The chemical problem at this site was how to grip a surface made mostly of leucine, valine and alanine. Such helices offer plenty of nonpolar area but little directional chemistry, apart from occasional threonines and basic residues. The target was an SPW repeat-containing integral membrane domain-containing protein from Actinomycetota, possibly a single domain of it, and the binder was a 63-residue, two-helix minibinder.

Target sequence: MATRVIPTQVHAVLDYVTGGALVAAPRLLGMHGTTAGKVLDLAGGIATAQSLLTDYELGLVKVIPMRTHLTLDAASGALVAASPWLFGFAGNGRRYWLPHVLVGTTEILAAALTKSR

Starting binder: PPPPPPPEEAEEALEALDLLERIMRRNQYIMLDLYEDDPPARAFIRAFYRAAEAAFDLARRQL

Here is the predicted structure of the unmutated complex.
């Protein structure tokens, strides 16, 4: 069965870059202490923890199979992308929903395009 | 070490990398426009997307 996939090593690098960026984003994008910022902090922390626990090139403990990691990425991405409307902060301005939609949809796409093995 | 992917598989991976990179570049422009008046936010946005570009460049060298 042929797969059209991005290498897992590339996905791993992007995971840590994105996780760090999400943890930093609330302060640097001006939403620290808000619900929107807390969603990004939580997502970044969870993503970093998942990467450390995943069985791929940059994982440390390697207890999560890559297939499970990608599923969690897609679910997390969908939740982050929907969070402005789920938690009701979309009306606070474009700066409060665009980052969430952009990172969430990108995370879903990356999960769909990455090798599961 | 695992063998390099077959040529067809490598071509598909390159196409997927190109698609994702185009989407991320568009997202970078959207974010920069959103924070037009905030130099520290723009610096953060540029740094994030520069790190992502480095990962894509590394990936292409393996294919």

All structures and changes in binding described here came from computation, and none was measured. Each mutant was compared with the parent, meaning the best design up to that point. Residues belong to the binder unless identified as the target's.

## Mutant 1

The pair p.Leu17Tyr and p.Tyr35Asp ranked lower than the parent, and the model could not place the mutant reliably. In the first helix, Leu17 had rested against target Ile6, while Tyr35 had covered target Leu29 and Arg95 and hydrogen-bonded to that leucine's backbone. Aspartate might seem a natural partner for arginine, but it could not replace the ring's nonpolar surface. Either substitution could have been responsible.

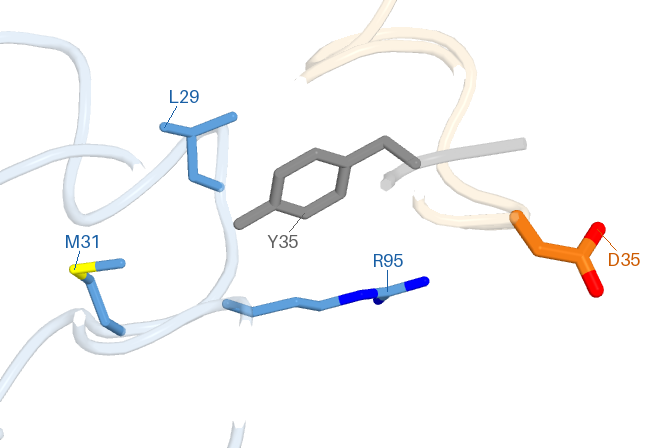
The p.Tyr35Asp substitution, laid onto the parent's pose near target Leu29, Met31 and Arg95, with the old side chain gray, the new one orange and target residues blue. In every panel, a dashed line is a polar contact in that particular model; only those that persist from model to model count as bonds in the text.

## Mutant 2

The calculation disfavored the combination of p.Leu20Ala, p.Ile30Met, p.Phe48Leu and p.Ala55Ile, which yielded no dependable binding geometry. Leu20 had met target Leu109 and Ala110, and Phe48, in the second helix, had spanned target Val17, Thr18 and Ala21. Shrinking both plausibly cost buried surface, while isoleucine may have crowded the spot where Ala55 met target Val13.

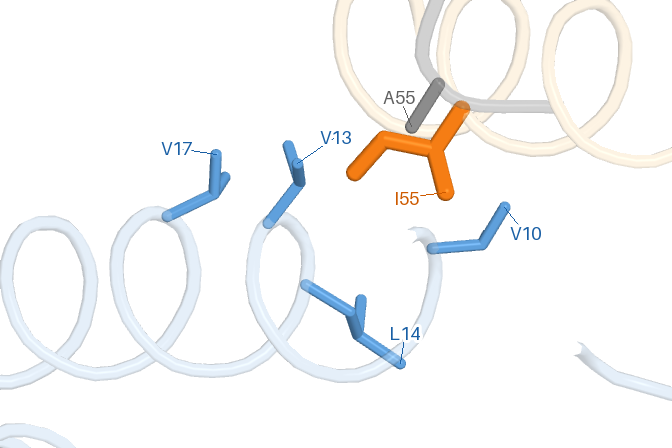
The p.Ala55Ile substitution beside target Val10, Val13, Leu14 and Val17.

## Mutant 3

Together, p.Leu20Phe and p.Met31Val underperformed in silico, leaving the binder's placement uncertain. Met31 had reached target Pro99 and Leu102, which a short, β-branched valine might struggle to do. The ring at position 20 also added bulk beside target Leu109, so this mutant alone could not separate the effects.

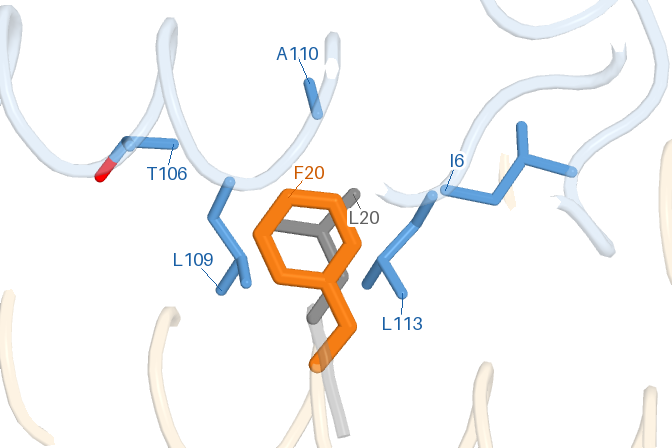
The p.Leu20Phe substitution among target Ile6, Thr106, Leu109, Ala110 and Leu113.

## Mutant 4

On its own, p.Leu20Phe ranked about level with the parent and was not kept. The ring retained target Leu109 and Ala110 and added target Ile6, Thr106 and Leu113, but Ile23 and Phe56 lost their contacts. Since phenylalanine was tolerated, p.Met31Val became the likelier culprit in mutant 3.

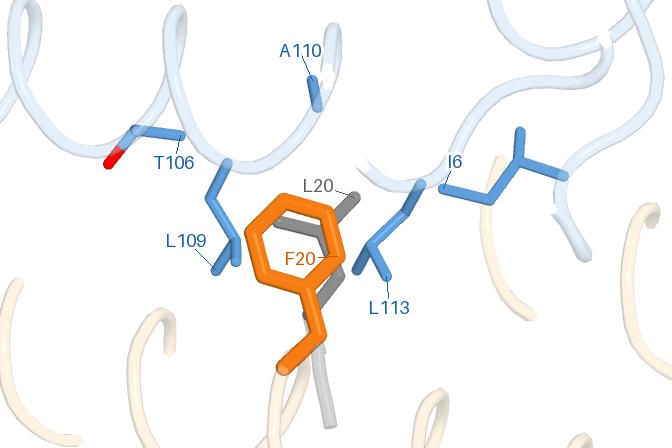
The lone p.Leu20Phe substitution with target Ile6, Thr106, Leu109, Ala110 and Leu113.

## Mutant 5

Predicted binding was essentially unchanged by p.Ile30Met, so the parent stayed. Methionine lay against target Leu98 and Leu102 just as isoleucine had, suggesting that either hydrophobic shape suited this part of the first helix.

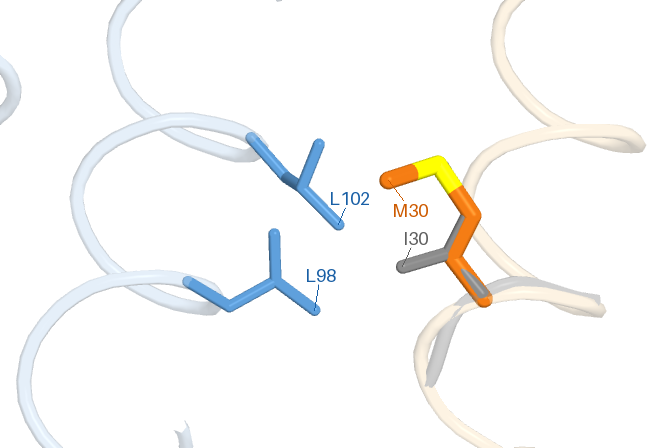
The p.Ile30Met substitution next to target Leu98 and Leu102.

## Mutant 6

The set p.Leu34Ala, p.Asp38Ser, p.Phe48Tyr and p.Ala52Ile was predicted to strengthen binding and became the parent. Tyr48 kept the phenylalanine's contacts and added a hydrogen bond to target Thr18, a polar foothold in a greasy patch. Ile52 settled against target Leu14 and Val17, where alanine had only grazed the leucine.

Ala34 gave up target Arg94, Leu98 and a backbone hydrogen bond, retaining only contact with target Arg95, which loop residue Ser38 brushed. The second-helix gains offered the most plausible explanation, although no substitution was isolated.

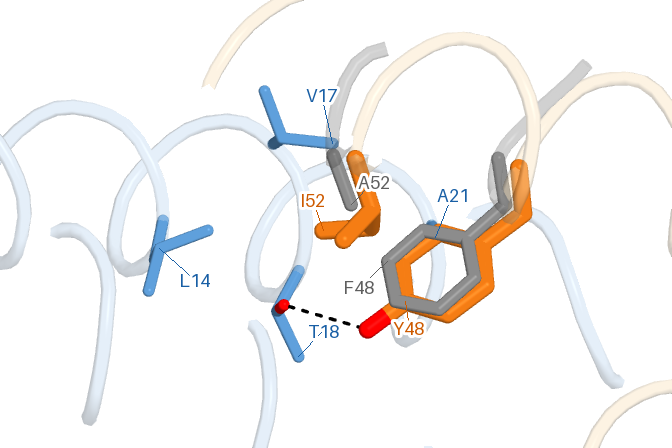
The p.Phe48Tyr and p.Ala52Ile substitutions facing target Leu14, Val17, Thr18 and Ala21.

## Mutant 7

With p.Leu20Tyr and p.Ile45Leu, the design was less likely to bind, by the model. Position 45 held target Leu29 either way. Tyr20 hydrogen-bonded to the backbone of target Thr106 but let go of target Ile6 and Leu113, and Asn27 lost its own bond to that threonine. The new hydrogen bond may therefore have come at the expense of existing interactions.

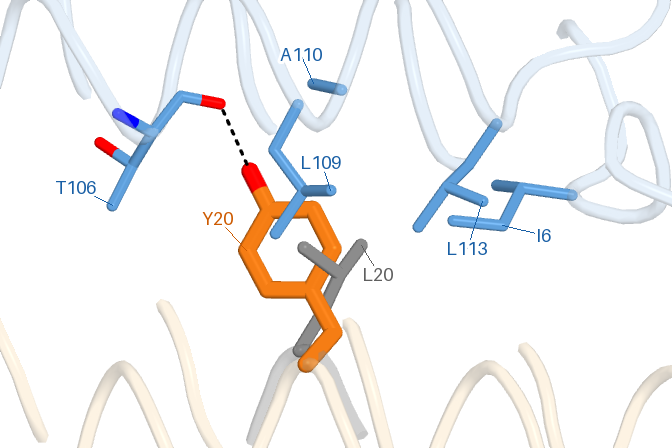
The p.Leu20Tyr substitution near target Ile6, Thr106, Leu109, Ala110 and Leu113.

## Mutant 8

The single substitution p.Leu19Phe outperformed the parent in silico and was carried forward. Leucine had reached only target Met1, whereas phenylalanine also met target Leu109. Bridging the target's N-terminus and a helix with a broad ring apparently outweighed the loss of Leu20's contacts with target Ile6 and Leu113.

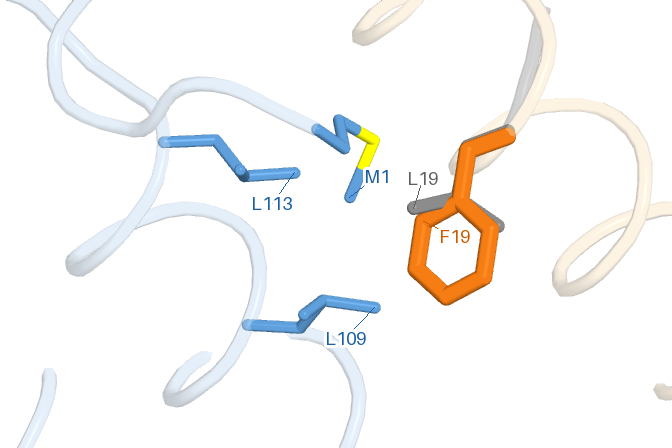
The p.Leu19Phe substitution with target Met1, Leu109 and Leu113.

## Mutant 9

The calculation favored p.Ile30Met with p.Pro40Lys, and both entered the parent. Met30 again preserved the contacts with target Leu98 and Leu102. At the start of the second helix, Lys40 leaned on target Leu28, which proline had hardly reached, presumably using its aliphatic stem. The neutral result of mutant 5 pointed toward position 40, though that comparison involved an earlier parent.

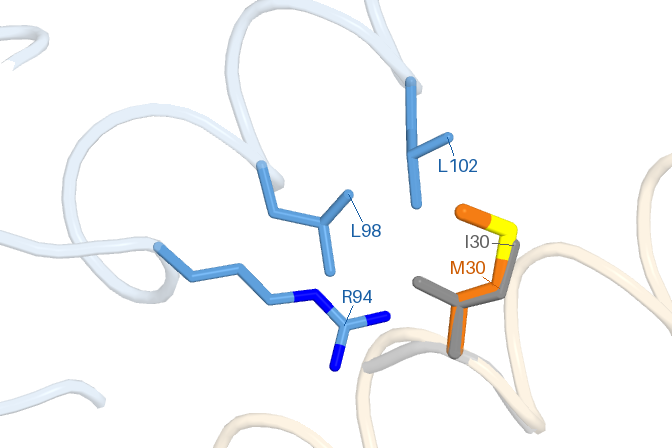
The p.Ile30Met substitution beside target Arg94, Leu98 and Leu102.

## Mutant 10

Combining p.Glu15Ala, p.Lys40Glu, p.Arg50Ser and p.Phe56Leu made no appreciable difference to the ranking, and none was adopted. Glu40 still touched target Leu28, suggesting that reach mattered more than charge there. Position 15 remained marginal and position 50 had no lasting contact, while Leu56 only skimmed target Leu14, where phenylalanine had sat firmly.

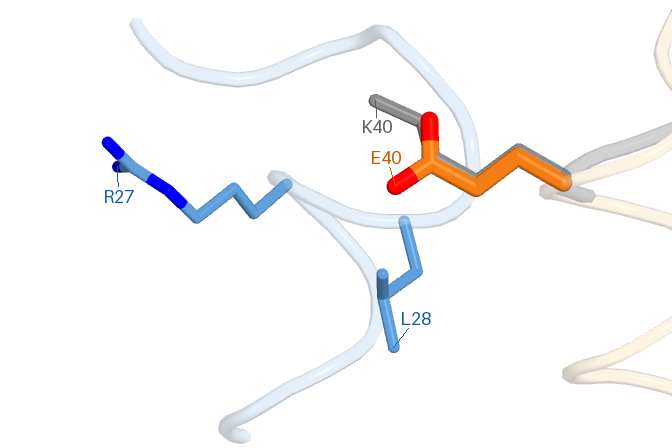
The p.Lys40Glu substitution near target Arg27 and Leu28.

## Mutant 11

By itself, p.Glu12Val was predicted to weaken binding sharply. Glu12, early in the first helix, had lain along target Ala2 and Val5. Valine kept only the latter, and Phe19 lost target Met1. A shorter side chain with poorer helix propensity may have loosened the hold on the target's N-terminus, despite being more hydrophobic.

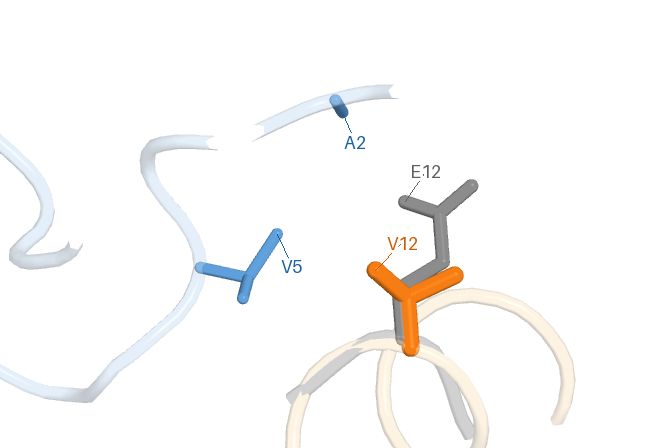
The p.Glu12Val substitution beside target Ala2 and Val5.

## Mutant 12

A mutant carrying p.Ala16Gln, p.Leu20Lys, p.Tyr35Phe and p.Leu63Phe ranked far lower. Gln16 touched target Val5 instead of Ile6, Lys20 brought a charge against target Ile6 and Leu113, and Phe35 lost tyrosine's hydrogen bond to the backbone of target Arg95. Terminal Phe63 contributed little contact. The salt bridge from Glu9 to target Lys115 also vanished, leaving several possible causes.

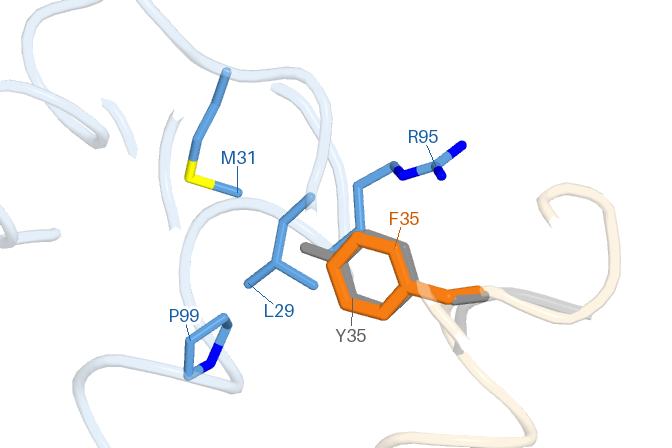
The p.Tyr35Phe substitution among target Leu29, Met31, Arg95 and Pro99.

## Mutant 13

The model strongly disfavored p.Ala16Leu, p.Leu20Tyr, p.Asn27Ala and p.Met30Leu together. Tyr20 made extensive contacts, including hydrogen bonds to the backbone of target Thr106 and Ala110. However, Ala27 could not reproduce asparagine's bond to that threonine, Leu30 lost target Leu102, and Glu9 and Glu12 disengaged. As in mutant 12, the enlarged residue 16 moved from target Ile6 to Val5, hinting that this space suited alanine.

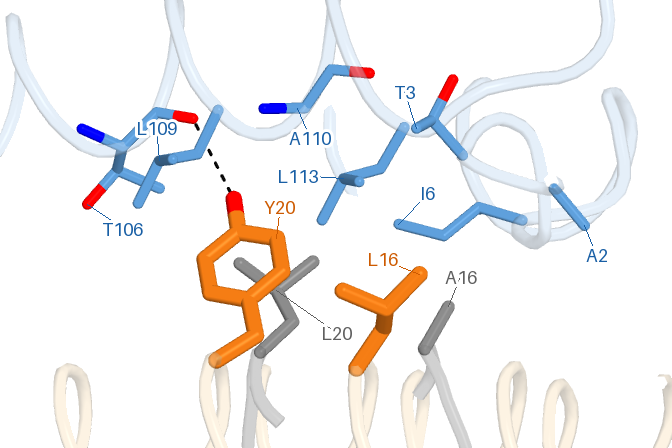
The p.Leu20Tyr and p.Ala16Leu substitutions with target Ala2, Thr3, Ile6, Thr106, Leu109, Ala110 and Leu113.

## Mutant 14

The lone substitution p.Glu15Leu underperformed by a wide margin in silico. Glutamate had only brushed target Met1, leucine found no steady partner, and Glu12 slipped off target Val5. These small changes did not explain so large a drop, particularly as alanine had been tolerated here in mutant 10.

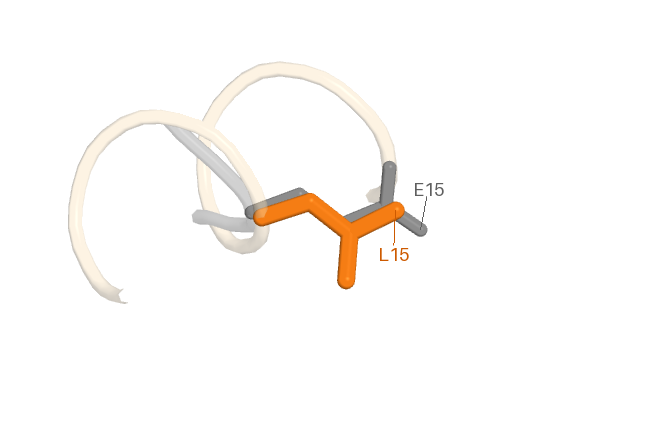
The p.Glu15Leu substitution, with no target residue close enough to be drawn.

## Mutant 15

Pairing p.Ala13Glu with p.Ala41Leu made binding much less likely, by the model, and no trustworthy complex emerged. Ala13 had sat lightly by target Val5, and Ala41 against target Leu29. A charge near the valine or extra bulk against the leucine could each have obstructed the fit.

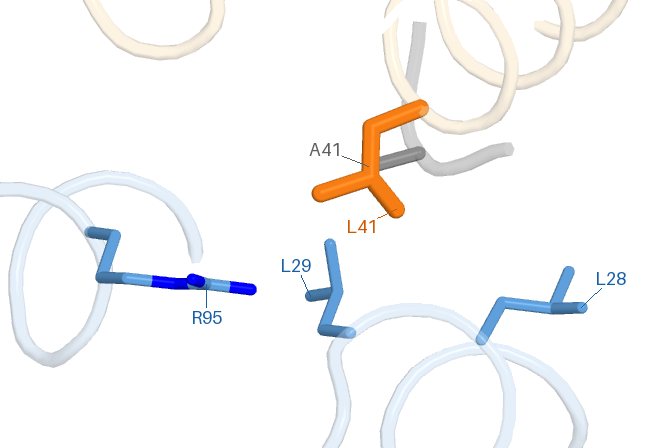
The p.Ala41Leu substitution near target Leu28, Leu29 and Arg95.

## Mutant 16

Predicted binding weakened greatly with p.Phe56Tyr alone. The ring largely withdrew from target Leu14, and Ile52 lost target Val17. Unlike Tyr48, this tyrosine gained no hydrogen bond to the target. Because nonpolar leucine had been tolerated in mutant 10, the hydroxyl seemed a likelier problem than the reduced contact.

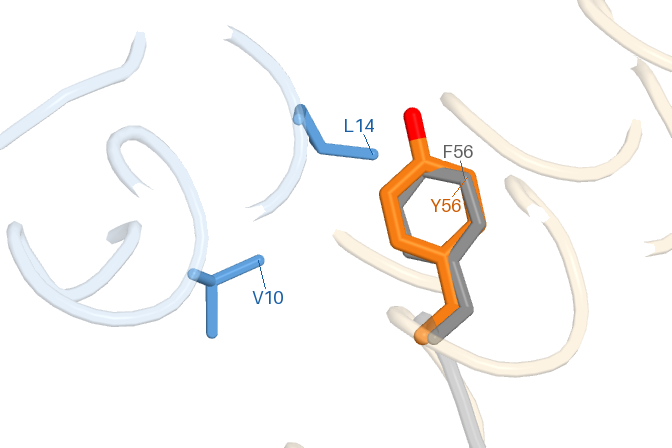
The p.Phe56Tyr substitution beside target Val10 and Leu14.

## Mutant 17

The combination p.Glu9Gln, p.Phe19Met, p.Leu20Met and p.Lys40Glu ranked far below the parent. Neutral Gln9 lost the salt bridge to target Lys115, and Met19 surrendered the ring's hold on target Met1 and Leu109. Met20 shifted to target Ile6, Ala110 and Leu113, while Glu40 retained target Leu28. The losses at positions 9 and 19 were plausible causes, but were not separated.

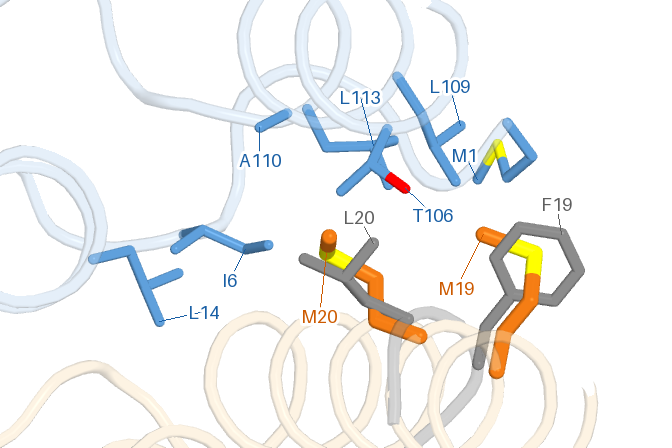
The p.Leu20Met and p.Phe19Met substitutions with target Met1, Ile6, Leu14, Thr106, Leu109, Ala110 and Leu113.

## The resulting design and the target's preferences

Mutant 9 was the best overall, ranking far above the start with a confidently predicted interface. It carried p.Leu19Phe, p.Ile30Met, p.Leu34Ala, p.Asp38Ser, p.Pro40Lys, p.Phe48Tyr and p.Ala52Ile.

Final binder: PPPPPPPEEAEEALEALDFLERIMRRNQYMMLDAYEDSPKARAFIRAYYRAIEAAFDLARRQL

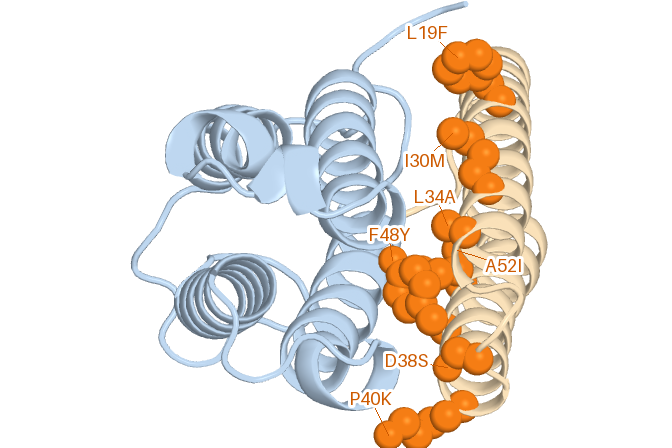
The whole final complex, with the target pale blue, the binder pale orange and side chains that differ from the start as orange spheres.

The predictions favored hydrophobic coverage from both helices. On the first, Phe19 bridged target Met1 and Leu109, with Leu17, Leu20, Met24, Met30 and Met31 extending the nonpolar face. On the second, Phe44, Tyr48, Ile52 and Phe56 followed the target from Leu29 back to Leu14, and a long side chain at position 40 reached target Leu28.

Polar groups in the preferred model had specific partners: Asn27 with target Thr106, Tyr48 with target Thr18, and Tyr35 with the backbone of target Arg95. Glu9, Asp33 and Asp37 formed salt bridges with target Lys115, Arg94 and Arg95, respectively.

The clearest things to avoid, by the calculation, were valine at 12, leucine at 15 and tyrosine at 56. Evidence from combined substitutions also argued, less firmly, against valine at 31, tyrosine or lysine at 20, and enlarging the alanines at 13, 16, 41 and 55.